The target is a homing endonuclease LAGLIDADG domain-containing protein.

Target sequence: MNSILNPYYVVGFVDGEGCFSITVNRHHGRLLEVRLLFAIELEESDEEILERIRTTLSCGNIYRLIYKSHPKWQPHCKLKVSNIRDISEKVIPFFTKYPLQAKKKLQFEKFCRVARLIKEKRHLGNDNIKEILRIRSEV

Starting nanobody, numbered sequentially along the chain: EVKLVESGGGLVQPGGSLRLSCAASGSILNFLIMGWYRQTPGKQRDLVADILRSDTTYYGDSVKGRFTISRDNTKNTVYLQMNSLKPEDTAVYYCYGMTPYLNTYWGQGTQVTVSS

Co-folded model of the target and the binder:
């Protein structure tokens, strides 16, 4: 049974195990896209908590991962949210209402700043790529 | 629904200072990020400064060390203190705010001119 979790449990879990990442894809040396990813990757035996986190966030997909370069490792499962709609409607509002408290706080802040630039580009046609690269590189 | 109104722009000599204000018609605590962009004719808007709900601040490279963003939650106002102004700082300065749902609100802009 995939019951909803206490939101602050989710925050604590994400502070420890979560990732807010910004990927810049290039094609023929030219920047093509900037992608945002919220993810949690665990060993497959821990899949139940990922299902409960997904239910609590009301978004995301869970994938099974096998690492061919490390064939003796157990399979993993990964909760991923990568579409801008779920990021802006579910992920960012959740962690704004229930703030991260530890090392993922800075990652989340950068994630939000880049999310704004991606959304603004789609609405205004502005080229914010240089600014996105700068945000990603900040310490 | 929320309106942002800039003030404090004007003409100033190189090396001078100005303080911009951005007054919101509602609580600025509803914004995840507030800040300032500037635009010179024929160019896209450049980030000047951000202030997050956490009070963490970020600055564009060309203004770092010279400009300071701050806010007063009781007055629902964000400020930009601009010191050591240069002719390159001449632009229209826009206040903005973004909600946690990524809805962005912009002010009308205020002109800053730095010239001898």
């Amino acid at each position: 049974m995939n019951s909803i979790l206490n939101p602050y449990y989710v925050v604590g879990f994400v502070d420890g195990e979560g990732c807010f990442s910004i990927t810049v894809n290039r094609h023929h040396g030219r920047l093509l896209e900037v992608r945002l990813l919220f993810a949690i990757e665990l060993e497959e035996s821990d899949e139940e908590i990922l299902e409960r986190i997904r239910t609590t966030l009301s978004c995301g997909n869970i994938y099974r991962l096998i690492y061919k370069s490390h064939p003796k490792w157990q399979p993993h499962c990964k909760l991923k949210v990568s579409n801008i709609r779920d990021i802006s409607e579910k992920v960012i509002p959740f962690f704004t209402k229930y703030p991260l408290q530890a090392k993922k706080k800075l990652q989340f802040e950068k994630f939000c700043r880049v999310a704004r630039l991606i959304k603004e580009k789609r609405h205004l046609g502005n080229d914010n790529i240089k600014e996105i690269l700068r945000i990603r590189s900040e310490v | 629904e929320v309106k942002l109104v800039e003030s404090g722009g004007g003409l100033v000599q190189p090396g001078g200072s100005l303080r911009l204000s951005c007054a919101a018609s509602g609580s600025i605590l509803n914004f995840l990020i507030m800040g300032w962009y500037r635009q010179t004719p024929g160019k896209q808007r450049d980030l000047v400064a951000d202030i997050l709900r956490s009070d963490t601040t970020y600055y564009g490279d060309s203004v770092k060390g010279r400009f300071t963003i701050s806010r007063d939650n009781t007055k629902n106002t964000v400020y930009l203190q601009m010191n050591s102004l240069k002719p390159e700082d001449t632009a229209v300065y826009y206040c903005y705010g973004m909600t946690p749902y990524l809805n962005t609100y912009w002010g009308q802009g205020t002109q800053v001119t730095v010239s001898s």

All structures and binding changes described here are computational predictions, not experimental observations.

## Step 1: Position 32

With isoleucine in place of Leu32, in the binder's CDR1, predicted binding is weaker. Leucine rests against the target's Cys112, whereas the variant cannot be placed reliably on the target. The two side chains are isomers, so the fit may depend on where the chain branches. The starting design remains the running best.

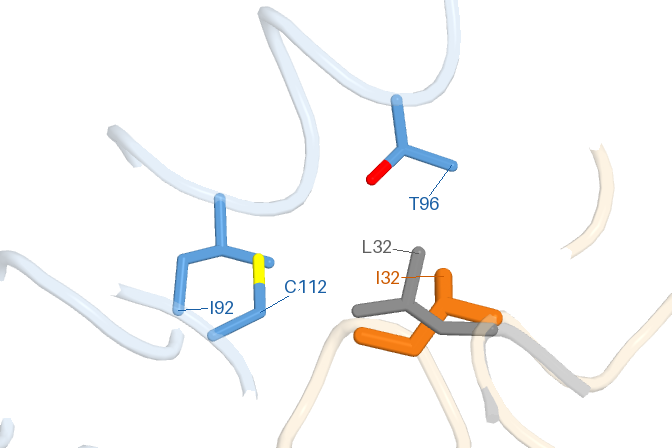
Isoleucine in place of Leu32 near Ile92, Thr96 and Cys112, with the old side chain gray, the new one orange and the target's residues blue. Throughout, dashed lines are the polar contacts of just the one model drawn; the text counts only contacts that most of the models share.

## Step 2: Position 58

Phenylalanine in place of Tyr58, in CDR2, is expected to give a weaker binder. The tyrosine hydrogen-bonds to the target's Glu109 and lies against Arg113 and Glu138. Phenylalanine keeps the ring without the hydroxyl, but the model finds no dependable arrangement for the complex, so the cause is uncertain. Tyr58 stays.

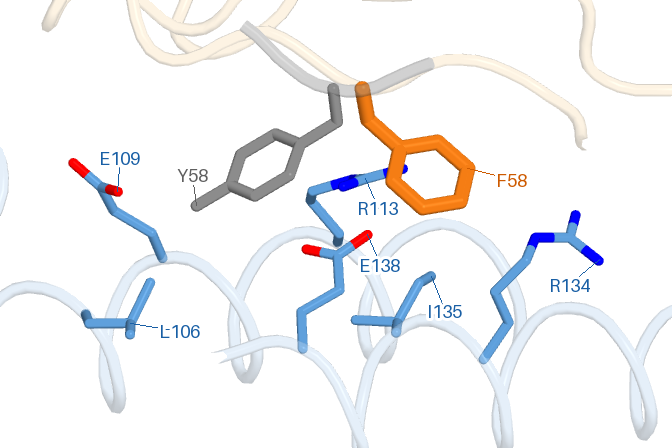
Phenylalanine in place of Tyr58, with the target's Glu109, Arg113 and Glu138.

## Step 3: Position 59

Arginine in place of Tyr59, in CDR2, leaves predicted binding about the same. Either side chain only grazes the target's Arg134. Nearby, the binder's Asp50 gains contact with the target's Arg113, and the binder's Tyr58 meets Ile135 and hydrogen-bonds to Glu131. These additions bring no clear benefit, and the change is not kept.

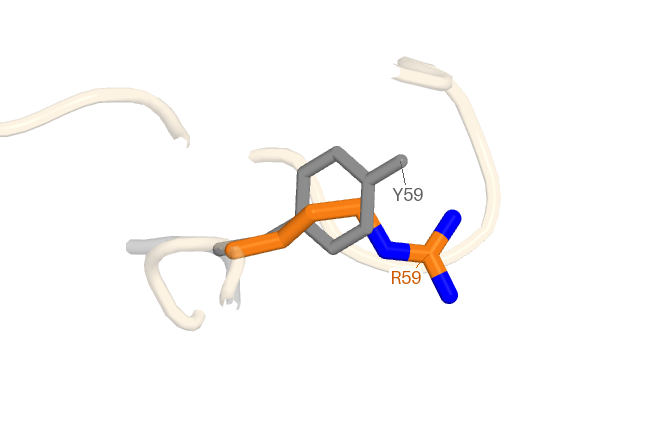
Arginine in place of Tyr59, with no target residue close enough to draw.

## Step 4: Position 33

Glutamate in place of Ile33, in CDR1, makes the nanobody less likely to bind, by the model. Isoleucine lies against the target's Arg113, and the variant's placement is uncertain. An acid might seem a natural partner for arginine, but arginine also has a hydrocarbon stem, which a nonpolar neighbor may suit better. Ile33 is retained.

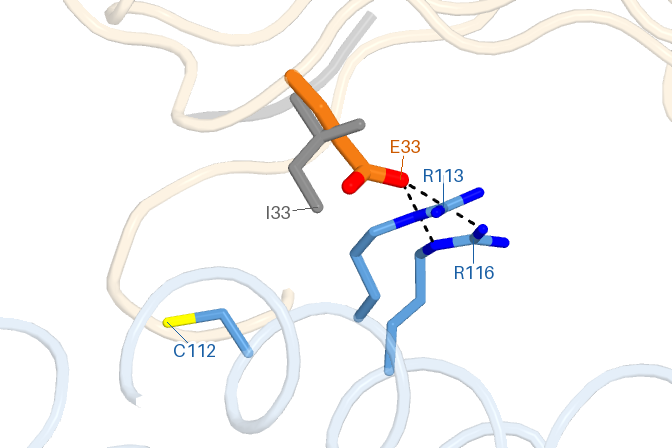
Glutamate in place of Ile33, beside the target's Cys112, Arg113 and Arg116.

## Step 5: Position 102

Predicted binding is weaker with histidine in place of Leu102, in CDR3. Leucine nestles among the target's Ser88, Ala115 and Lys119, all in helices. The variant yields no trustworthy complex, perhaps because a rigid, polar ring fits poorly where an aliphatic group sat. The change is dropped.

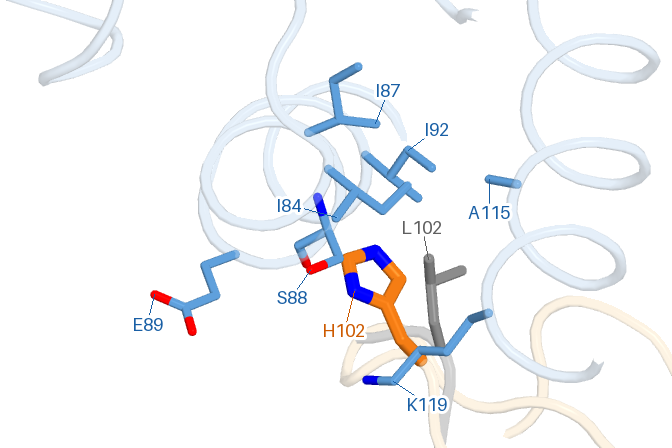
Histidine in place of Leu102, laid onto the earlier design's pose near the target's Ser88, Ala115 and Lys119.

## Step 6: Position 54

The nanobody with alanine in place of Ser54, in CDR2, is expected to be a weaker binder. Serine donates a hydrogen bond to the target's Glu109, which alanine's methyl group cannot do. Losing that bond is a plausible explanation, although the variant's position is too uncertain to check. Ser54 stays.

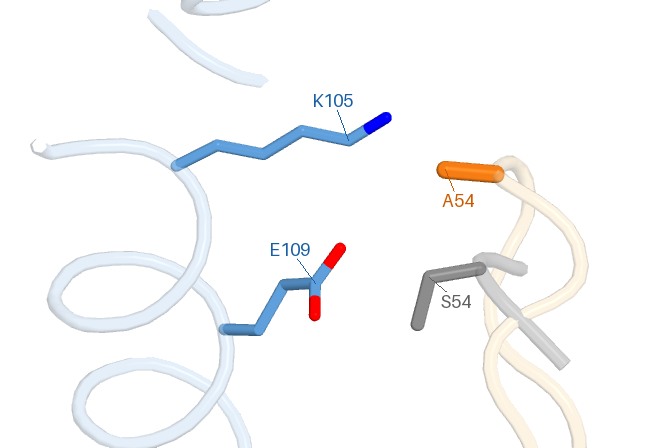
Alanine in place of Ser54, with the target's Lys105 and Glu109.

## Step 7: Position 101

Phenylalanine in place of Tyr101, in CDR3, weakens predicted binding. Tyrosine sits against the target's Pro93, a common pairing for an aromatic ring. The variant keeps that ring, yet the model cannot settle on how it binds. The hydroxyl may matter, though the starting contacts show no hydrogen bond from it to the target. The change is set aside.

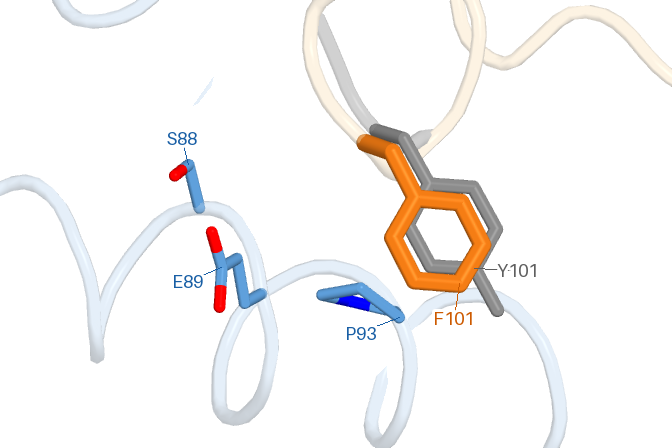
Phenylalanine in place of Tyr101, near the target's Ser88, Glu89 and Pro93.

## Step 8: Position 101

With valine in place of Tyr101, the design is less likely to bind, by the model. Valine offers the target's Pro93 a much shorter side chain with no flat face, and no reliable complex emerges. Nonpolar character alone seems insufficient here, and the running best is unchanged.

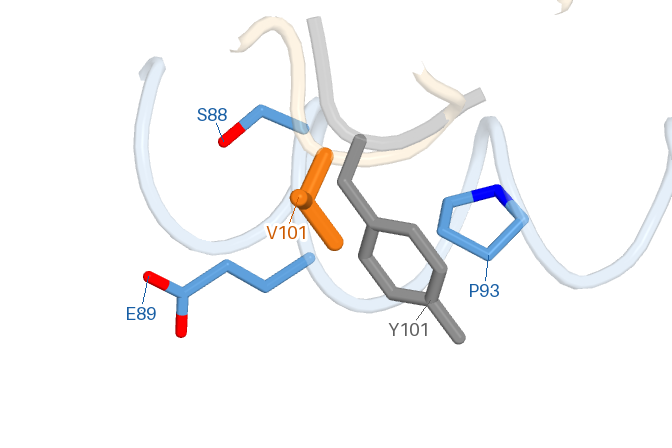
Valine in place of Tyr101, shown with the target's Ser88, Glu89 and Pro93.

## Step 9: Position 101

Histidine in place of Tyr101 is expected to make a weaker binder. The contact with the target's Pro93 again gives way to an uncertain placement. Histidine is aromatic and polar but shorter, so the three substitutions together suggest a need for tyrosine's particular combination of reach, ring and hydroxyl. Tyr101 stays.

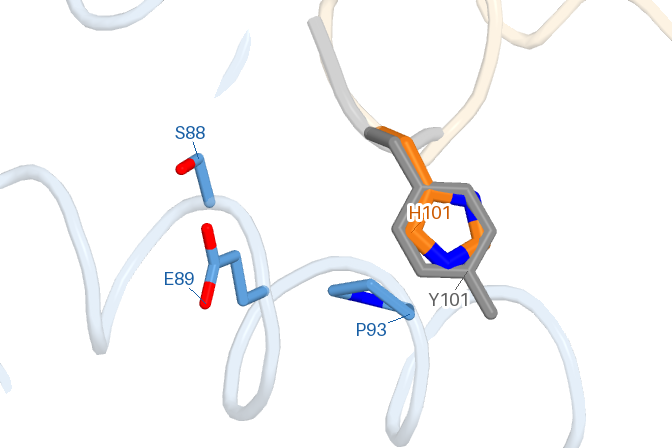
Histidine in place of Tyr101, alongside the target's Ser88, Glu89 and Pro93.

## Step 10: Position 52

For tyrosine in place of Leu52, in CDR2, predicted binding is weaker. Leucine touches the target's Glu109, while the variant has no well-defined position on the target. Tyrosine brings a ring tipped with a hydroxyl, and this step alone cannot say which feature is responsible. The starting design is still the running best.

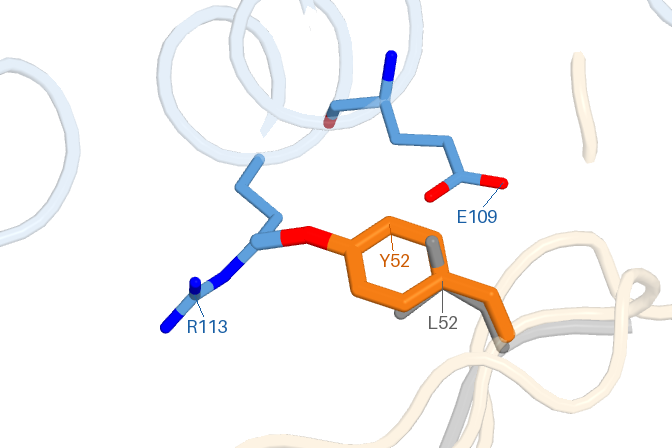
Tyrosine in place of Leu52, next to the target's Glu109 and Arg113.

## Step 11: Position 52

With phenylalanine in place of Leu52, predicted binding is far stronger. Where leucine reaches only the target's Glu109, the ring covers Glu109, Cys112 and Arg113, about one turn of helix. The binder's Thr56 and Tyr58 also settle against Glu109, while its Ile33 loses contact with Arg113 and its Tyr58 with Glu138.

The broad nonpolar face probably fills this spot better than leucine does. Since tyrosine differs only by its hydroxyl, that group is the likely obstacle in the previous step, through crowding or the cost of burying it. The Phe52 design becomes the running best.

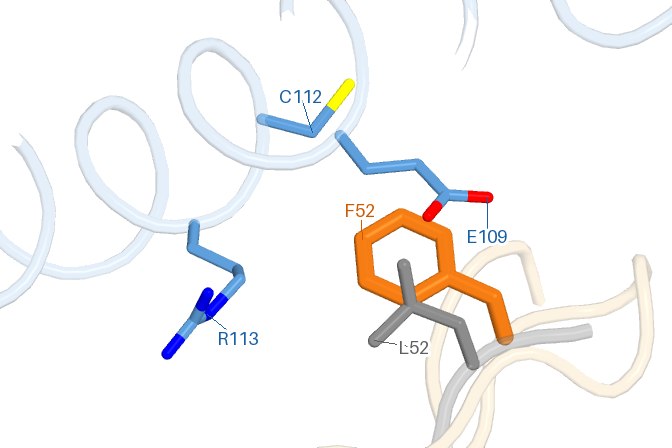
Phenylalanine in place of Leu52, with the target's Glu109, Cys112 and Arg113.

## Step 12: Position 59

Glutamate in place of Tyr59 makes binding less likely, by the model. Tyrosine's faint contact with the target's Arg134 disappears, and glutamate finds no lasting partner. Instead, the binder's neighboring Tyr58 hydrogen-bonds to Arg134 and leaves the target's Glu109. The effect may therefore be an indirect disturbance of CDR2, and the change is not kept.

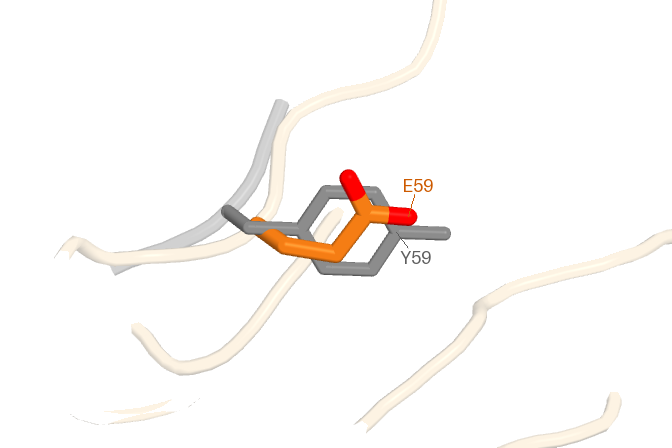
Glutamate in place of Tyr59, with no target residue near enough to be shown.

## Step 13: Position 56

Lysine in place of Thr56, in CDR2, is expected to give a far weaker binder. Threonine both touches the target's Glu109 and hydrogen-bonds to it. Lysine still touches it but forms neither that bond nor a salt bridge, and the binder's Tyr58 no longer lies against Glu109. A short, well-placed hydroxyl appears to serve better than a long, flexible side chain of opposite charge. Thr56 stays.

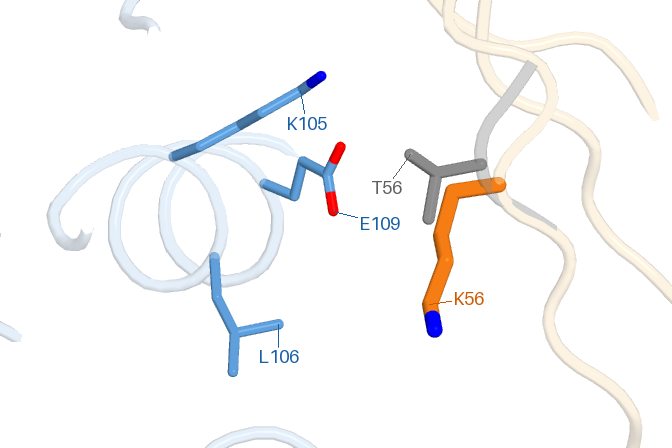
Lysine in place of Thr56, near the target's Lys105, Leu106 and Glu109.

## Step 14: Position 102

Valine in place of Leu102 strengthens predicted binding. In the running best, leucine contacts the target's Ser88, Ile92, Ala115 and Lys119. Valine gives up Ile92, adds Arg116 and makes a backbone hydrogen bond to Lys119. Its shorter side chain may let the loop sit closer while still filling the space.

Elsewhere, the binder's Ile33 regains the target's Arg113, and its framework Tyr37 hydrogen-bonds to Glu131. In exchange, the target's Arg116 loses a salt bridge from Asp50 and a hydrogen bond from Tyr96, and the binder's Pro100 leaves Pro93. The design with Phe52 and Val102 becomes the running best.

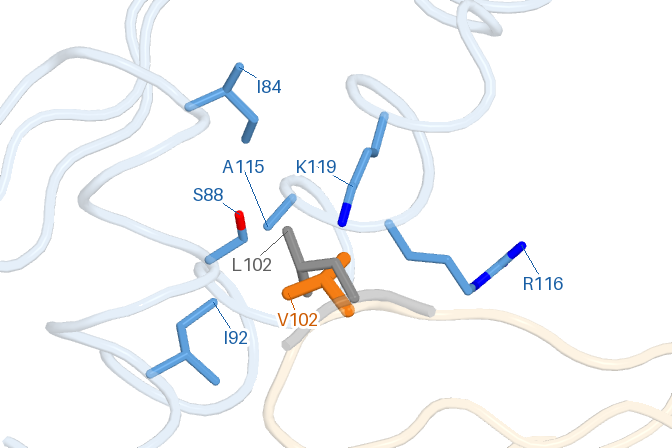
Valine in place of Leu102, among the target's Ser88, Ile92, Ala115, Arg116 and Lys119.

## Step 15: Position 104

Predicted binding is essentially unchanged with valine in place of Thr104, in CDR3. Valine, similar in shape, keeps threonine's contact with the target's Glu120 and adds Arg116, but the binder's Val102 loses its backbone hydrogen bond to Lys119. The gain and loss may offset each other, and Thr104 is retained.

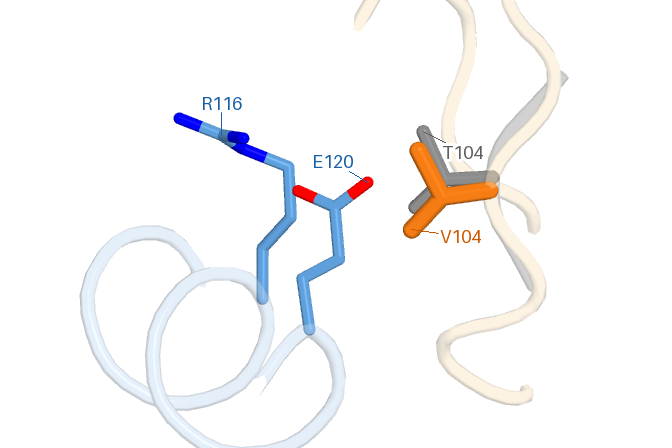
Valine in place of Thr104, with the target's Arg116 and Glu120.

## Step 16: Position 55

With glycine in place of Asp55, in CDR2, the nanobody is about as likely to bind, by the model. Neither residue keeps up any contact with the target, which probably explains why removing the charge matters little. The running best keeps Asp55.

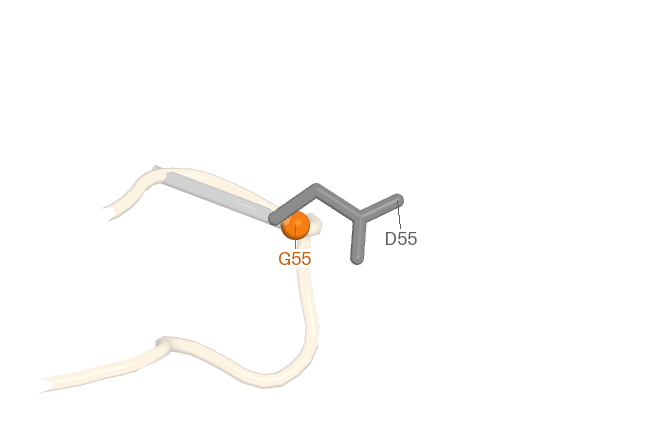
Glycine in place of Asp55, with no target residue within drawing distance.

## Step 17: Position 58

Valine in place of Tyr58 is expected to bind about as well as the running best. It keeps the contact with the target's Arg113 but gives up the hydrogen bond to Glu109, and the binder's Phe52 loses touch with Cys112. That hydrogen bond thus seems dispensable here. Phenylalanine was tested before Phe52 and Val102 were present, and the contacts do not explain why the two results differ. Tyr58 stays.

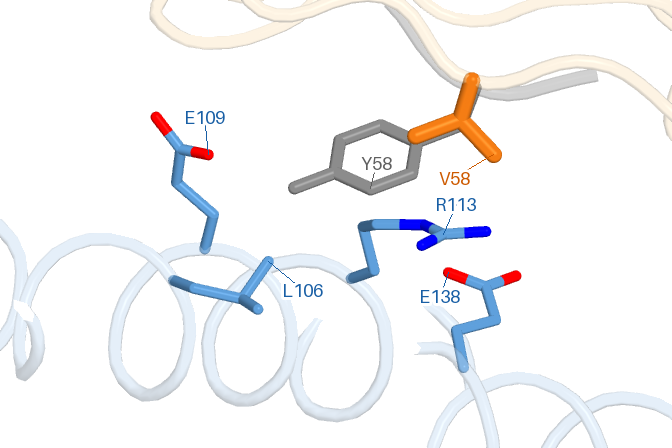
Valine in place of Tyr58, near the target's Glu109 and Arg113.

## Step 18: Position 102

Alanine in place of Val102 makes predicted binding far weaker. Valine touches the target's Ser88, Ala115, Arg116 and Lys119, whereas alanine reaches only Lys119 and loses the backbone hydrogen bond to it. A methyl group probably leaves the space underfilled. Together with leucine and histidine, this points to a compact, branched aliphatic side chain as the best fit. The change is dropped.

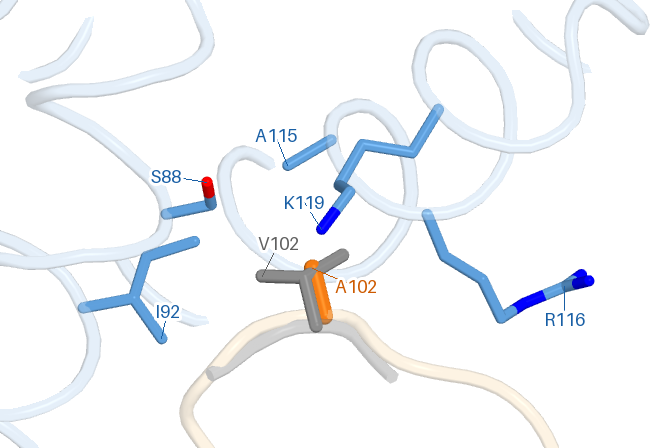
Alanine in place of Val102, with the target's Ser88, Ala115, Arg116 and Lys119.

## What this target wants

The best design overall carries phenylalanine in place of Leu52 and valine in place of Leu102. It is expected to be a far stronger binder than the starting nanobody, and the model is confident of its interface.

Final sequence: EVKLVESGGGLVQPGGSLRLSCAASGSILNFLIMGWYRQTPGKQRDLVADIFRSDTTYYGDSVKGRFTISRDNTKNTVYLQMNSLKPEDTAVYYCYGMTPYVNTYWGQGTQVTVSS

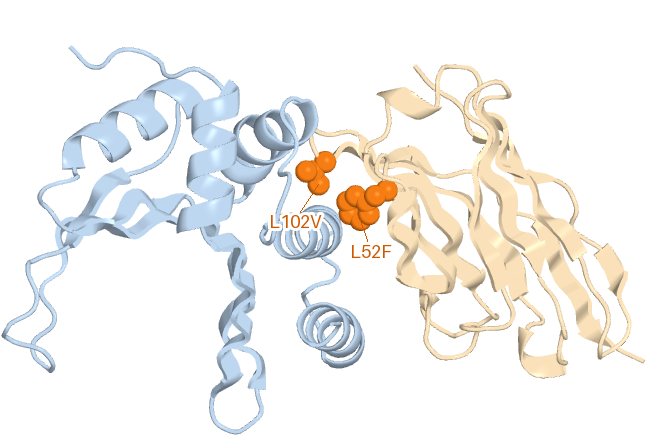
The final complex, with the target pale blue, the binder pale orange and the side chains that differ from the start as orange spheres.

The predictions favor a binder that covers the target's helical surface from Glu109 to Glu120 with closely fitted nonpolar groups. Binder position 52 does best with phenylalanine across Glu109, Cys112 and Arg113, flanked by Leu32 and Ile33. Position 102 does best with valine among Ser88, Ala115, Arg116 and Lys119, and position 101 with tyrosine against Glu89 and Pro93. For the target's Glu109, the model prefers the small hydroxyl donors Ser54 and Thr56.

The binder's Tyr37, Tyr96 and Met98 surround the target's Arg116, while its Asp50 and Asp61 form salt bridges with Arg113 and Arg134, though none of these positions was varied. There is some latitude for glycine at 55, valine at 58 or 104, and arginine at 59, each without predicted gain.

The predictions argue against adding charge merely because an opposite charge is nearby, as with glutamate at 33 or 59 and lysine at 56. They also disfavor tyrosine at 52, histidine or alanine at 102, and even conservative changes at 32, 54 and 101, where exact shape and hydroxyl placement appear to count.